# An antibody Fv against a bacterial HIRAN domain-containing protein

Target sequence: MGGQRLRGRGSVVTLASPFEVPVVGVTFRGSSYPQNIFKVASHIATALRPVKANLVREPDNPADSKAIKVSVAEDHIGYLPKEIASQLSDEIDAGATWFAVVDRVIVSPENPEQPGMRLRVFRRDFE

Starting Fv: VH: QVQLVQSGAEVKKPGESVKVSCKASGYVSKYSSIHWVRQAPGQGLEWMGWIVTGFGYTQYNEKFKGRVTITADKSTSTAYMELSSLRSEDTAVYYCARQYRRYDYWGQGTTVTVSS VL: DIQMTQSPSSLSASVGDRVTITCKASQNIYNRLAWYQQKPGKAPKLLISSASYLQSGVPSRFSGSGSGTDFTLTISSLQPEDFATYFCQQLIEPPFTFGQGTKVEIK

Predicted complex (target, then binder):
Amino acid sequence: MGGQRLRGRGSVVTLASPFEVPVVGVTFRGSSYPQNIFKVASHIATALRPVKANLVREPDNPADSKAIKVSVAEDHIGYLPKEIASQLSDEIDAGATWFAVVDRVIVSPENPEQPGMRLRVFRRDFE
Amino acid sequence: QVQLVQSGAEVKKPGESVKVSCKASGYVSKYSSIHWVRQAPGQGLEWMGWIVTGFGYTQYNEKFKGRVTITADKSTSTAYMELSSLRSEDTAVYYCARQYRRYDYWGQGTTVTVSS
Amino acid sequence: DIQMTQSPSSLSASVGDRVTITCKASQNIYNRLAWYQQKPGKAPKLLISSASYLQSGVPSRFSGSGSGTDFTLTISSLQPEDFATYFCQQLIEPPFTFGQGTKVEIK
Repeated sequence: MGGQRLRGRGSVVTLASPFEVPVVGVTFRGSSYPQNIFKVASHIATALRPVKANLVREPDNPADSKAIKVSVAEDHIGYLPKEIASQLSDEIDAGATWFAVVDRVIVSPENPEQPGMRLRVFRRDFE
Repeated sequence: QVQLVQSGAEVKKPGESVKVSCKASGYVSKYSSIHWVRQAPGQGLEWMGWIVTGFGYTQYNEKFKGRVTITADKSTSTAYMELSSLRSEDTAVYYCARQYRRYDYWGQGTTVTVSS
Repeated sequence: DIQMTQSPSSLSASVGDRVTITCKASQNIYNRLAWYQQKPGKAPKLLISSASYLQSGVPSRFSGSGSGTDFTLTISSLQPEDFATYFCQQLIEPPFTFGQGTKVEIK
């Protein structure tokens, strides 16, 4: 976590902005997983502006009602880490607006079929 | 079993470009990666860049300042490395190397001589 | 860029000697390190991946150890075919840099 620290439960502390976070749960997306991340890498290579990542609340997710899904365009990439998603969900429910861009795709030469992604996450500076 | 066969030796003048091919025999996964590594006479190994062949995902060593372009042709199982604006210090043996799940196969090397 | 520094740059040894070559990374690379052997006029040959995983067909006299920044290649009993140049390479982040090499020569 690029210099970010989570507070424990029960304390209200806004996350610093901006911060870097990995996208998790990527390997559980099945057959679309590697293709979607490489597609994002192609967008990054040709884009004139940062590639937006959509942070989508899943309040009806049976495993975690505070889950935040990560999508690029219409492709489901994965999720925010549980502790960060819990805090962001609470802040969004309190009226905060958060954005994300793709910081980078991570491809290991030793395991290129399991690419990763990191995001840079921002809070809107008003309100 | 995978074998990598590279194109033949090249003699170039400064300012020209060279394009080296690396053809893989046998099955090649779309996740296979091809690395390009060069070695000047009497010197060590220098990583130039790589490509994940099925997706065209590339990364380059910034030392080459955009003079290197790595491509792949999926239909022929062939990767290419093009080095432009050649200088005499680009004289080297250029290797391609395939990496997939800890296996490592190297091409035989392609000698490029840049003489003024 | 991550710098990979090998020691020694060269060494002379006799058949049967135990040879130790070190490789130091300028920052943590975990276990993402490979060792290669190269003979004159030939392409490099992978010996060890992930710091300690011996490749198929590589003699058991070769071993690798270390993690983080300090890594070692050991040849327990040097054989005539082992006189070559050895390189380490980090595989954590691009550029995937090599060490400068260690030449092992016959005494």

The structures were generated by a model, and every effect on binding was predicted from them rather than measured.

## Around target Phe38 and Pro109

We began with three edits, H:p.His35Ile, H:p.Phe55Trp and L:p.Leu91Arg, which together were predicted to weaken binding greatly. (H: and L: mark the heavy and light chains, each numbered sequentially; residues without a prefix are the target's.) In the parent, our best design so far, H:His35 lay against Pro109, H:Phe55 against Gln35 and Phe38, and L:Leu91 against Pro109 and Glu110. The variant could not be placed reliably on the target, so we could not tell which edit did the damage.

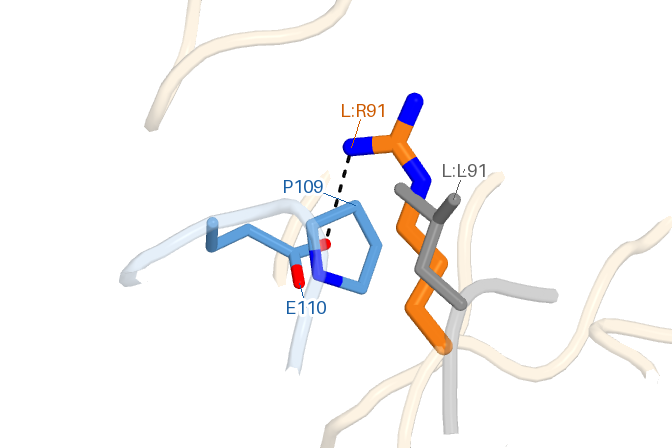
L:p.Leu91Arg beside Pro109 and Glu110, with the old side chain gray, the new one orange and target residues blue. Each close-up shows one of several predicted models, with close polar atoms joined by dashes; the discussion ignores those that don't recur across predictions.

Next came H:p.Ser33Gln with H:p.Phe55Thr, and predicted binding fell sharply. H:Ser33, in CDR-H1, had made no consistent contact, whereas threonine removed the CDR-H2 ring that met Phe38. Losing that ring was a plausible cause, but the edits came together and the modelled complex was too uncertain to inspect.

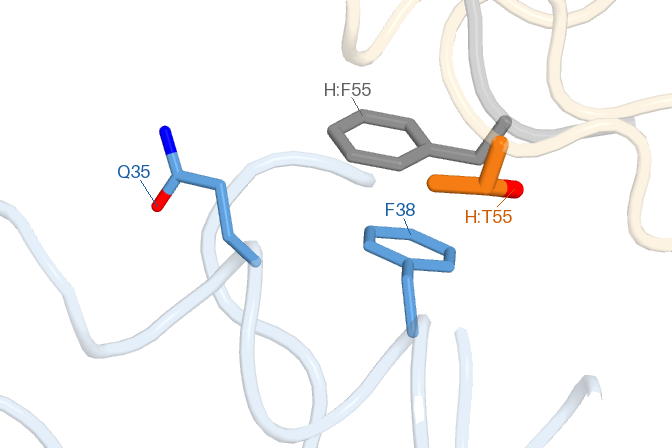
H:p.Phe55Thr near Gln35 and Phe38, with the variant laid onto the earlier design's pose.

Combining H:p.Val52Ala, H:p.Phe55Trp and H:p.Tyr57Phe was predicted to weaken binding severely. All three original CDR-H2 side chains touched Phe38, and H:Tyr57 also reached Ala41 and Val107. Shrinking one while enlarging another may have spoiled their joint fit, though no trustworthy arrangement emerged to show it.

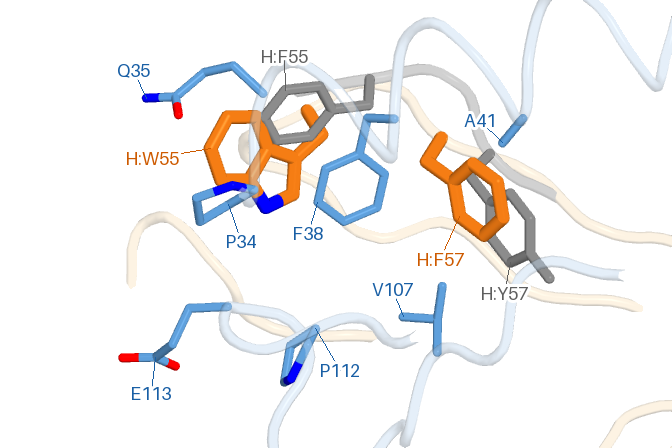
H:p.Tyr57Phe and H:p.Phe55Trp, with target residues including Gln35, Phe38, Ala41 and Val107.

## CDR-H2 and the light chain's CDR-L3

The single edit H:p.Thr58Ile was predicted to strengthen binding, and this variant became the parent. Neither threonine nor isoleucine held a contact with the target. Elsewhere, however, H:Tyr100 in CDR-H3 now rested on Pro112. The effect was presumably indirect, perhaps a small change in how the loops sat.

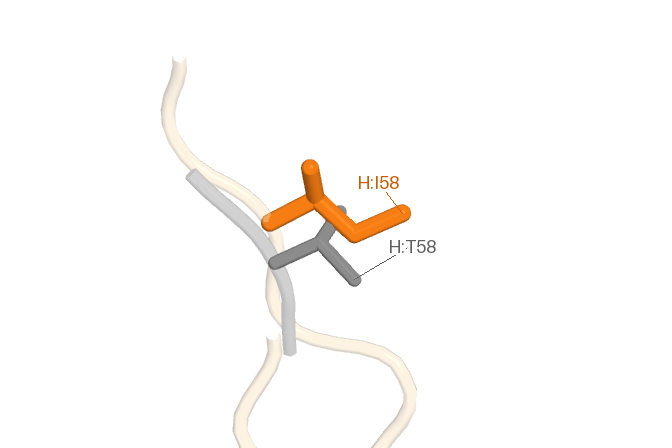
H:p.Thr58Ile, with no target residue close enough to be drawn.

With H:p.Phe55Leu alone, the prediction was much weaker binding. The parent's phenylalanine had packed against Phe38, and with leucine the model found no dependable docking. Leucine is also hydrophobic, but it is branched and lacks a flat face. We could infer that greasiness alone was not enough here and that the ring's shape mattered.

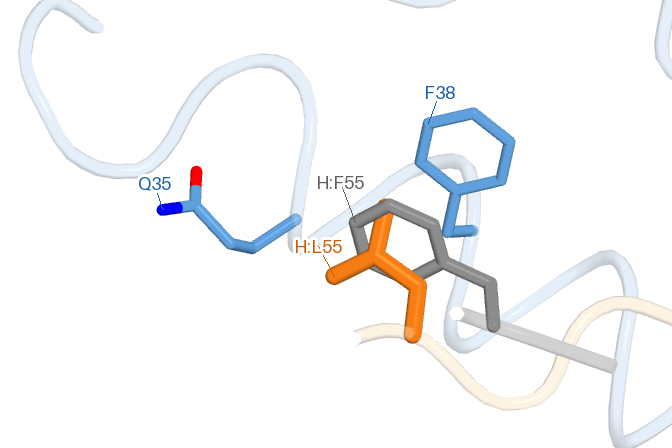
H:p.Phe55Leu near Gln35 and Phe38.

L:p.Leu91Gln was predicted to weaken binding substantially. Leucine, in CDR-L3, had touched both Pro109 and Glu110; glutamine kept only Pro109, and H:Tyr100 lost a hydrogen bond to Glu113. A polar side chain might seem a natural neighbour for glutamate, but glutamate has a hydrocarbon stem, and nonpolar packing probably suited this spot better.

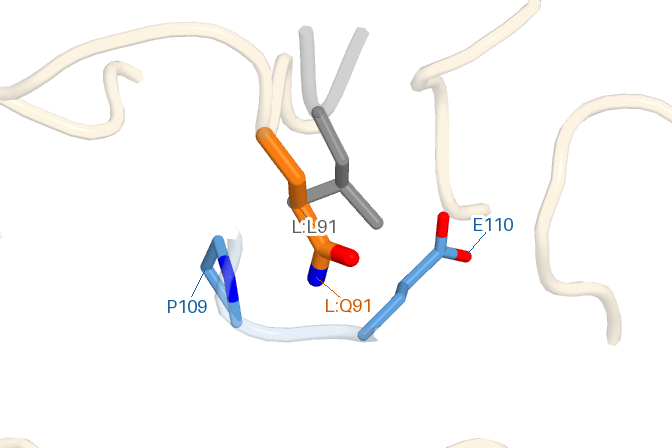
L:p.Leu91Gln beside Pro109 and Glu110.

Pairing H:p.Lys30Leu with H:p.Phe55Tyr lowered predicted binding. H:Lys30 had only grazed Gln35, and leucine made no lasting contact. The tyrosine kept Phe38 and also reached Pro34, Gln35 and Glu113, while H:Tyr31 lost Pro34. It may have intruded on its neighbour's space, although the two edits could not be separated. Notice that touching more of the target did not guarantee a better design.

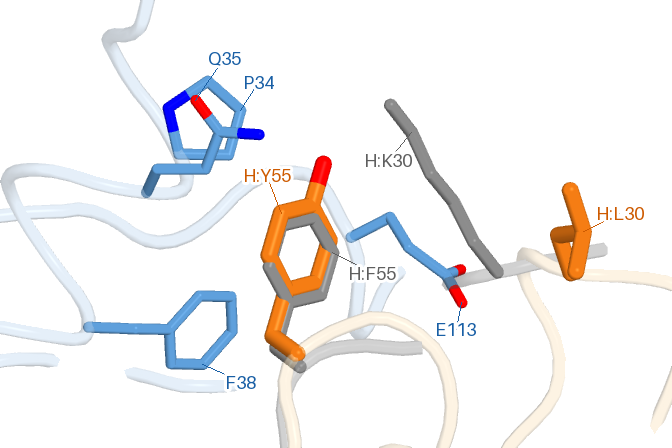
H:p.Phe55Tyr and H:p.Lys30Leu with Pro34, Gln35, Phe38 and Glu113, the old binder laid onto the new pose.

## The side chains facing target Pro109

H:p.His35Lys was predicted to leave binding about unchanged, so the parent stayed. The CDR-H1 histidine had touched Pro109, and lysine had no regular partner on the target. That contact was apparently dispensable, perhaps because H:Trp50, H:Gln99 and L:Phe96 also bordered the proline.

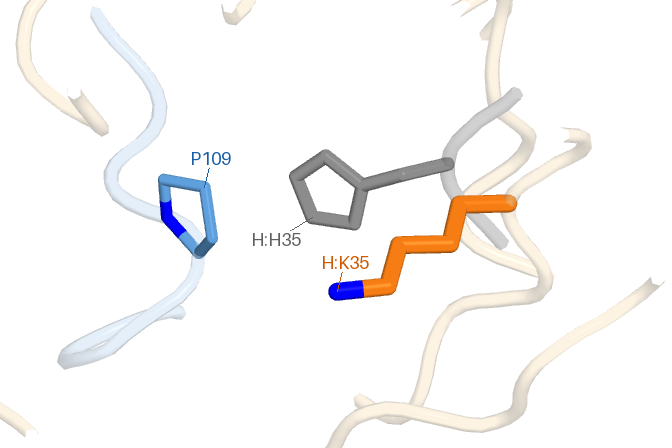
H:p.His35Lys near Pro109.

For L:p.Phe96Trp, the model predicted weaker binding. Both rings lay against Pro109, as aromatics often do with proline. But H:Tyr100 came away from Pro112 and Glu113, and L:Ser50 lost a backbone hydrogen bond with Glu110. The bulkier indole may have nudged the target loop, keeping its own contact at its neighbours' expense.

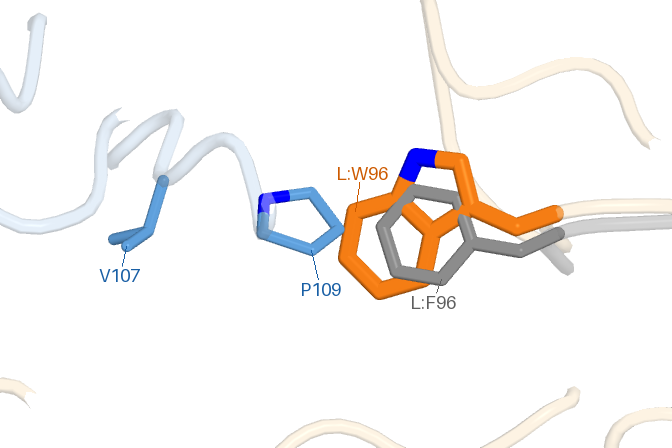
L:p.Phe96Trp beside Val107 and Pro109.

Together, H:p.Trp50Thr, H:p.Phe55Tyr and L:p.Ser50Ala were predicted to weaken binding. Threonine gave up the tryptophan's packing on Val107 and Pro109, alanine lost the serine's hydrogen bonds to Glu110, and tyrosine stayed on Phe38. The Fv shifted: H:Val52 reached Val107 and H:Gln59 hydrogen-bonded to its backbone, but H:Tyr31 and H:Tyr100 left Pro112, and H:Tyr57 left Phe38. The new contacts apparently did not repay the losses.

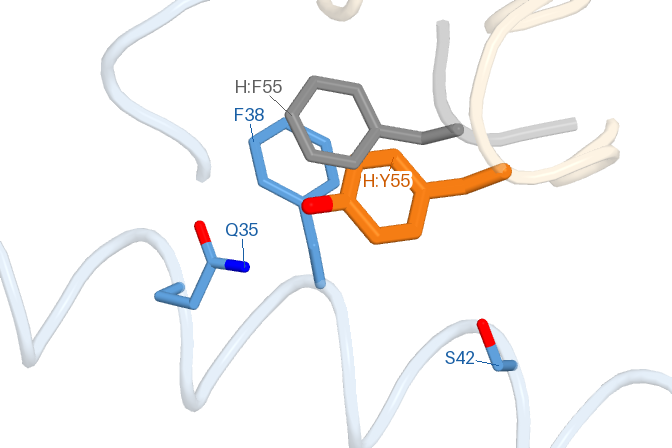
H:p.Phe55Tyr with Gln35, Phe38 and Ser42.

## The heavy-chain loops and target Val105

The variant carrying H:p.Tyr57Trp and L:p.Ser49Gly had weaker predicted binding. Tyrosine had packed on Phe38, Ala41 and Val107 and hydrogen-bonded to the backbone of Val105. Tryptophan kept that packing and replaced the hydrogen bond with packing on Val105. In the framework, L:Ser49 and its glycine replacement both just brushed Glu110. Either the larger ring or the more flexible backbone could have been responsible.

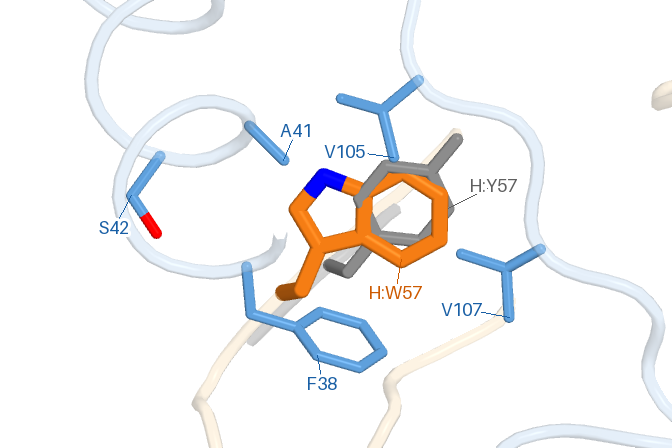
H:p.Tyr57Trp among Phe38, Ala41, Ser42, Val105 and Val107.

H:p.Gly56Asn with H:p.Tyr57Phe was predicted to strengthen binding, and both edits were carried forward. Position H:56 stayed clear of the target before and after. Phenylalanine, like tryptophan, traded the hydrogen bond for packing on Val105 while keeping Phe38, Ala41 and Val107. So losing that bond could be tolerated, and a compact nonpolar ring plausibly suited this hydrophobic patch. The same edit had appeared in an earlier, poorly ranked trio, which shows how little a combination tells us about each member.

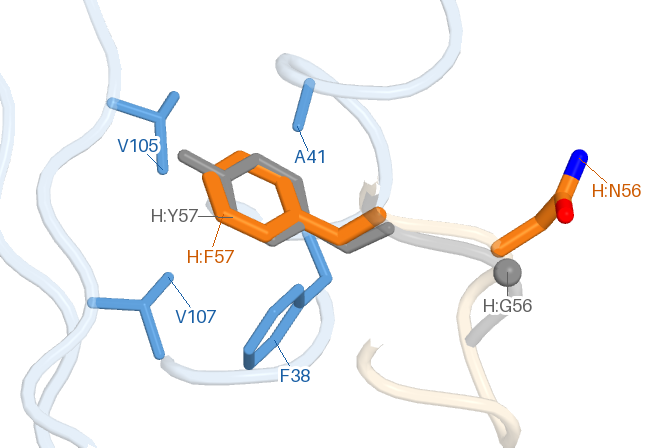
H:p.Tyr57Phe and H:p.Gly56Asn with Phe38, Ala41, Val105 and Val107.

We then had H:p.Val28Tyr, H:p.Asn56Gly and H:p.Tyr103Thr, which raised predicted binding and gave a new parent. None of these positions, one in each heavy-chain CDR, engaged the target steadily in either form, so the contacts did not explain the gain. The return to glycine did suggest that the asparagine had not been essential.

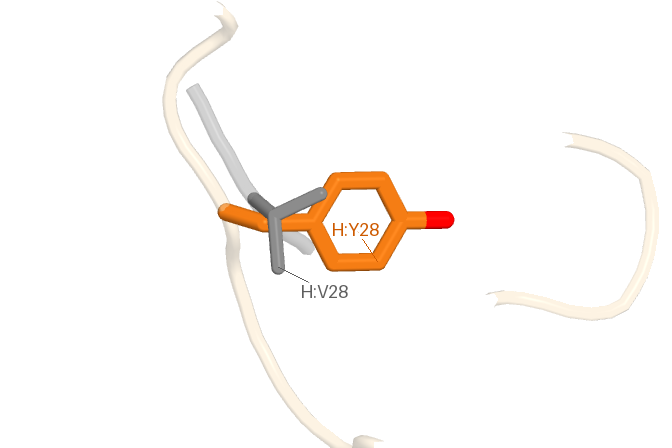
H:p.Val28Tyr, with no target residue near enough to be drawn.

## Target Glu110 and the heavy-chain aromatics

A large loss of binding was predicted for H:p.Phe57Tyr, L:p.Ser49His and L:p.Leu91Gln together. Tyrosine dropped the packing on Val105, histidine lost the faint touch on Glu110, and glutamine met Pro109 where leucine had met Glu110. H:Tyr31 also lost Pro34, Phe38 and Pro112, despite new contacts from H:Trp50 to Ser108, H:Val52 to Pro112 and H:Phe55 to Pro34. The glutamine was a likely contributor, having been costly on its own.

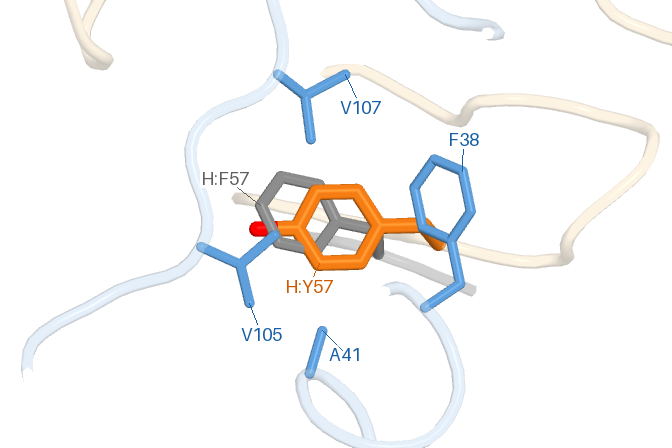
H:p.Phe57Tyr with Phe38, Ala41, Val105 and Val107.

H:p.His35Tyr, L:p.Ser49Thr and L:p.Ser50Gly were jointly predicted to weaken binding markedly. Tyrosine lost the histidine's contact with Pro109, and threonine skimmed Glu110 much as serine had. Glycine abolished the CDR-L2 hydrogen bonds to Glu110, and H:Tyr100 let go of Pro112 and Glu113. Since the histidine's contact had been expendable before, the missing serine or crowding by the tyrosine seemed likelier causes.

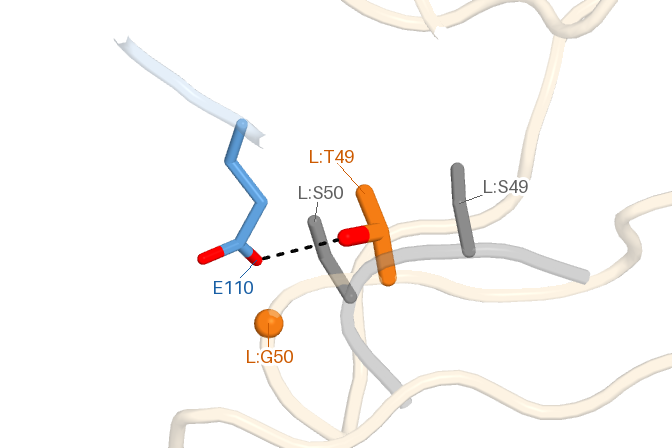
L:p.Ser50Gly and L:p.Ser49Thr near Glu110.

Predicted binding dropped steeply with H:p.Tyr31Arg, H:p.Phe57Met and L:p.Ser50His. In the parent, H:Tyr31 spanned Pro34, Phe38, Pro112 and Glu113, H:Phe57 covered the patch around Val105, and L:Ser50 hydrogen-bonded to Glu110. Two rings became flexible chains and a small polar residue became bulky. No credible complex resulted, leaving the individual effects unknown.

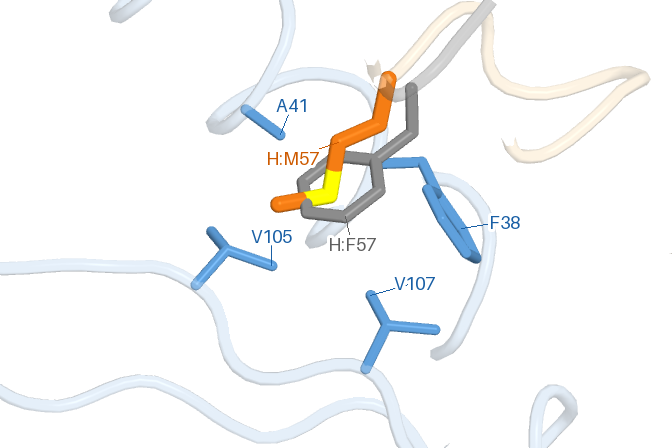
H:p.Phe57Met with Phe38, Ala41, Val105 and Val107, the variant laid onto the earlier design's pose.

L:p.Arg32Trp was predicted to weaken binding. The CDR-L1 arginine had formed a salt bridge with Glu110, whereas tryptophan merely packed against it. A neutral ring could cover the carboxylate but could not balance its charge, which probably explained the loss.

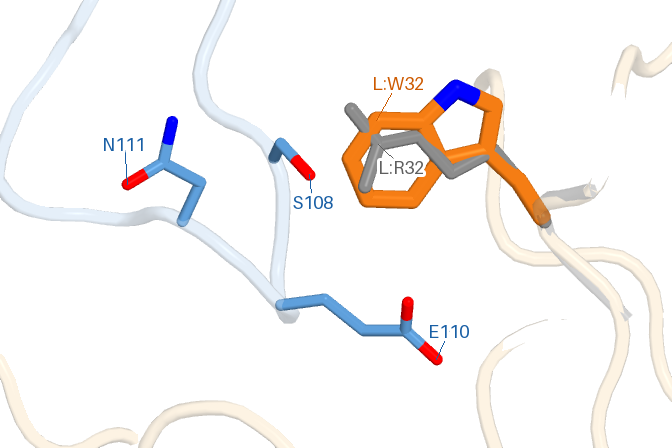
L:p.Arg32Trp beside Ser108, Glu110 and Asn111.

## The whole interface

The best design overall carried H:p.Val28Tyr, H:p.Tyr57Phe, H:p.Thr58Ile and H:p.Tyr103Thr, with the light chain unchanged. It was predicted to bind far more strongly than the starting Fv, and its interface was modelled with confidence.

Final Fv: VH: QVQLVQSGAEVKKPGESVKVSCKASGYYSKYSSIHWVRQAPGQGLEWMGWIVTGFGFIQYNEKFKGRVTITADKSTSTAYMELSSLRSEDTAVYYCARQYRRTDYWGQGTTVTVSS VL: DIQMTQSPSSLSASVGDRVTITCKASQNIYNRLAWYQQKPGKAPKLLISSASYLQSGVPSRFSGSGSGTDFTLTISSLQPEDFATYFCQQLIEPPFTFGQGTKVEIK

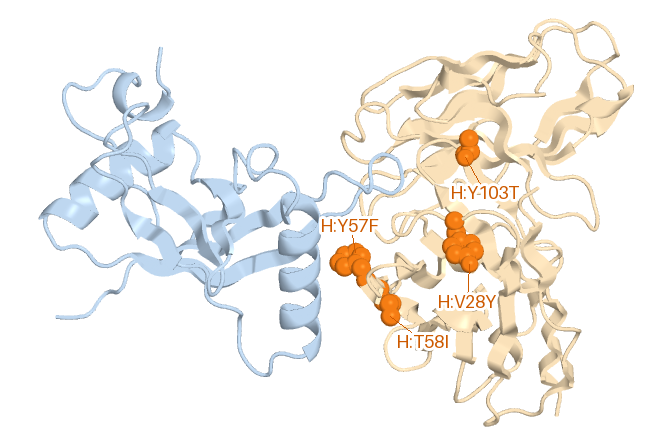
The final complex, with the target pale blue, the binder pale orange and side chains that differ from the start as orange spheres.

So what does this target want? On the hydrophobic surface formed by Phe38, Ala41, Val105 and Val107, the predictions favor phenylalanine at H:55 and H:57, with H:Val52 alongside. Every variant that replaced H:Phe55 fared worse, although only leucine was tested alone, and the preference at H:57 rests on combined edits.

Along the loop from Pro109 to Glu113, they favor moderate nonpolar side chains, L:Leu91 and L:Phe96, with polar partners for the glutamates. Glu110 is served by the positive charge of L:Arg32 and the small hydroxyl of L:Ser50, and Glu113 by H:Arg101 and H:Tyr100. H:Tyr31 links the helix to this loop, and H:Trp50 covers Val107 and Pro109. Of these, only L:32, L:91 and L:96 were changed in isolation; the case for the others comes from modelled contacts and, for some, combined edits.

The predictions argue against a polar residue at L:91, extra bulk at L:96, and giving up either the charge at L:32 or the ring at H:55. They favor keeping those anchors and exploring nearby positions such as H:58, where an edit helped without touching the target.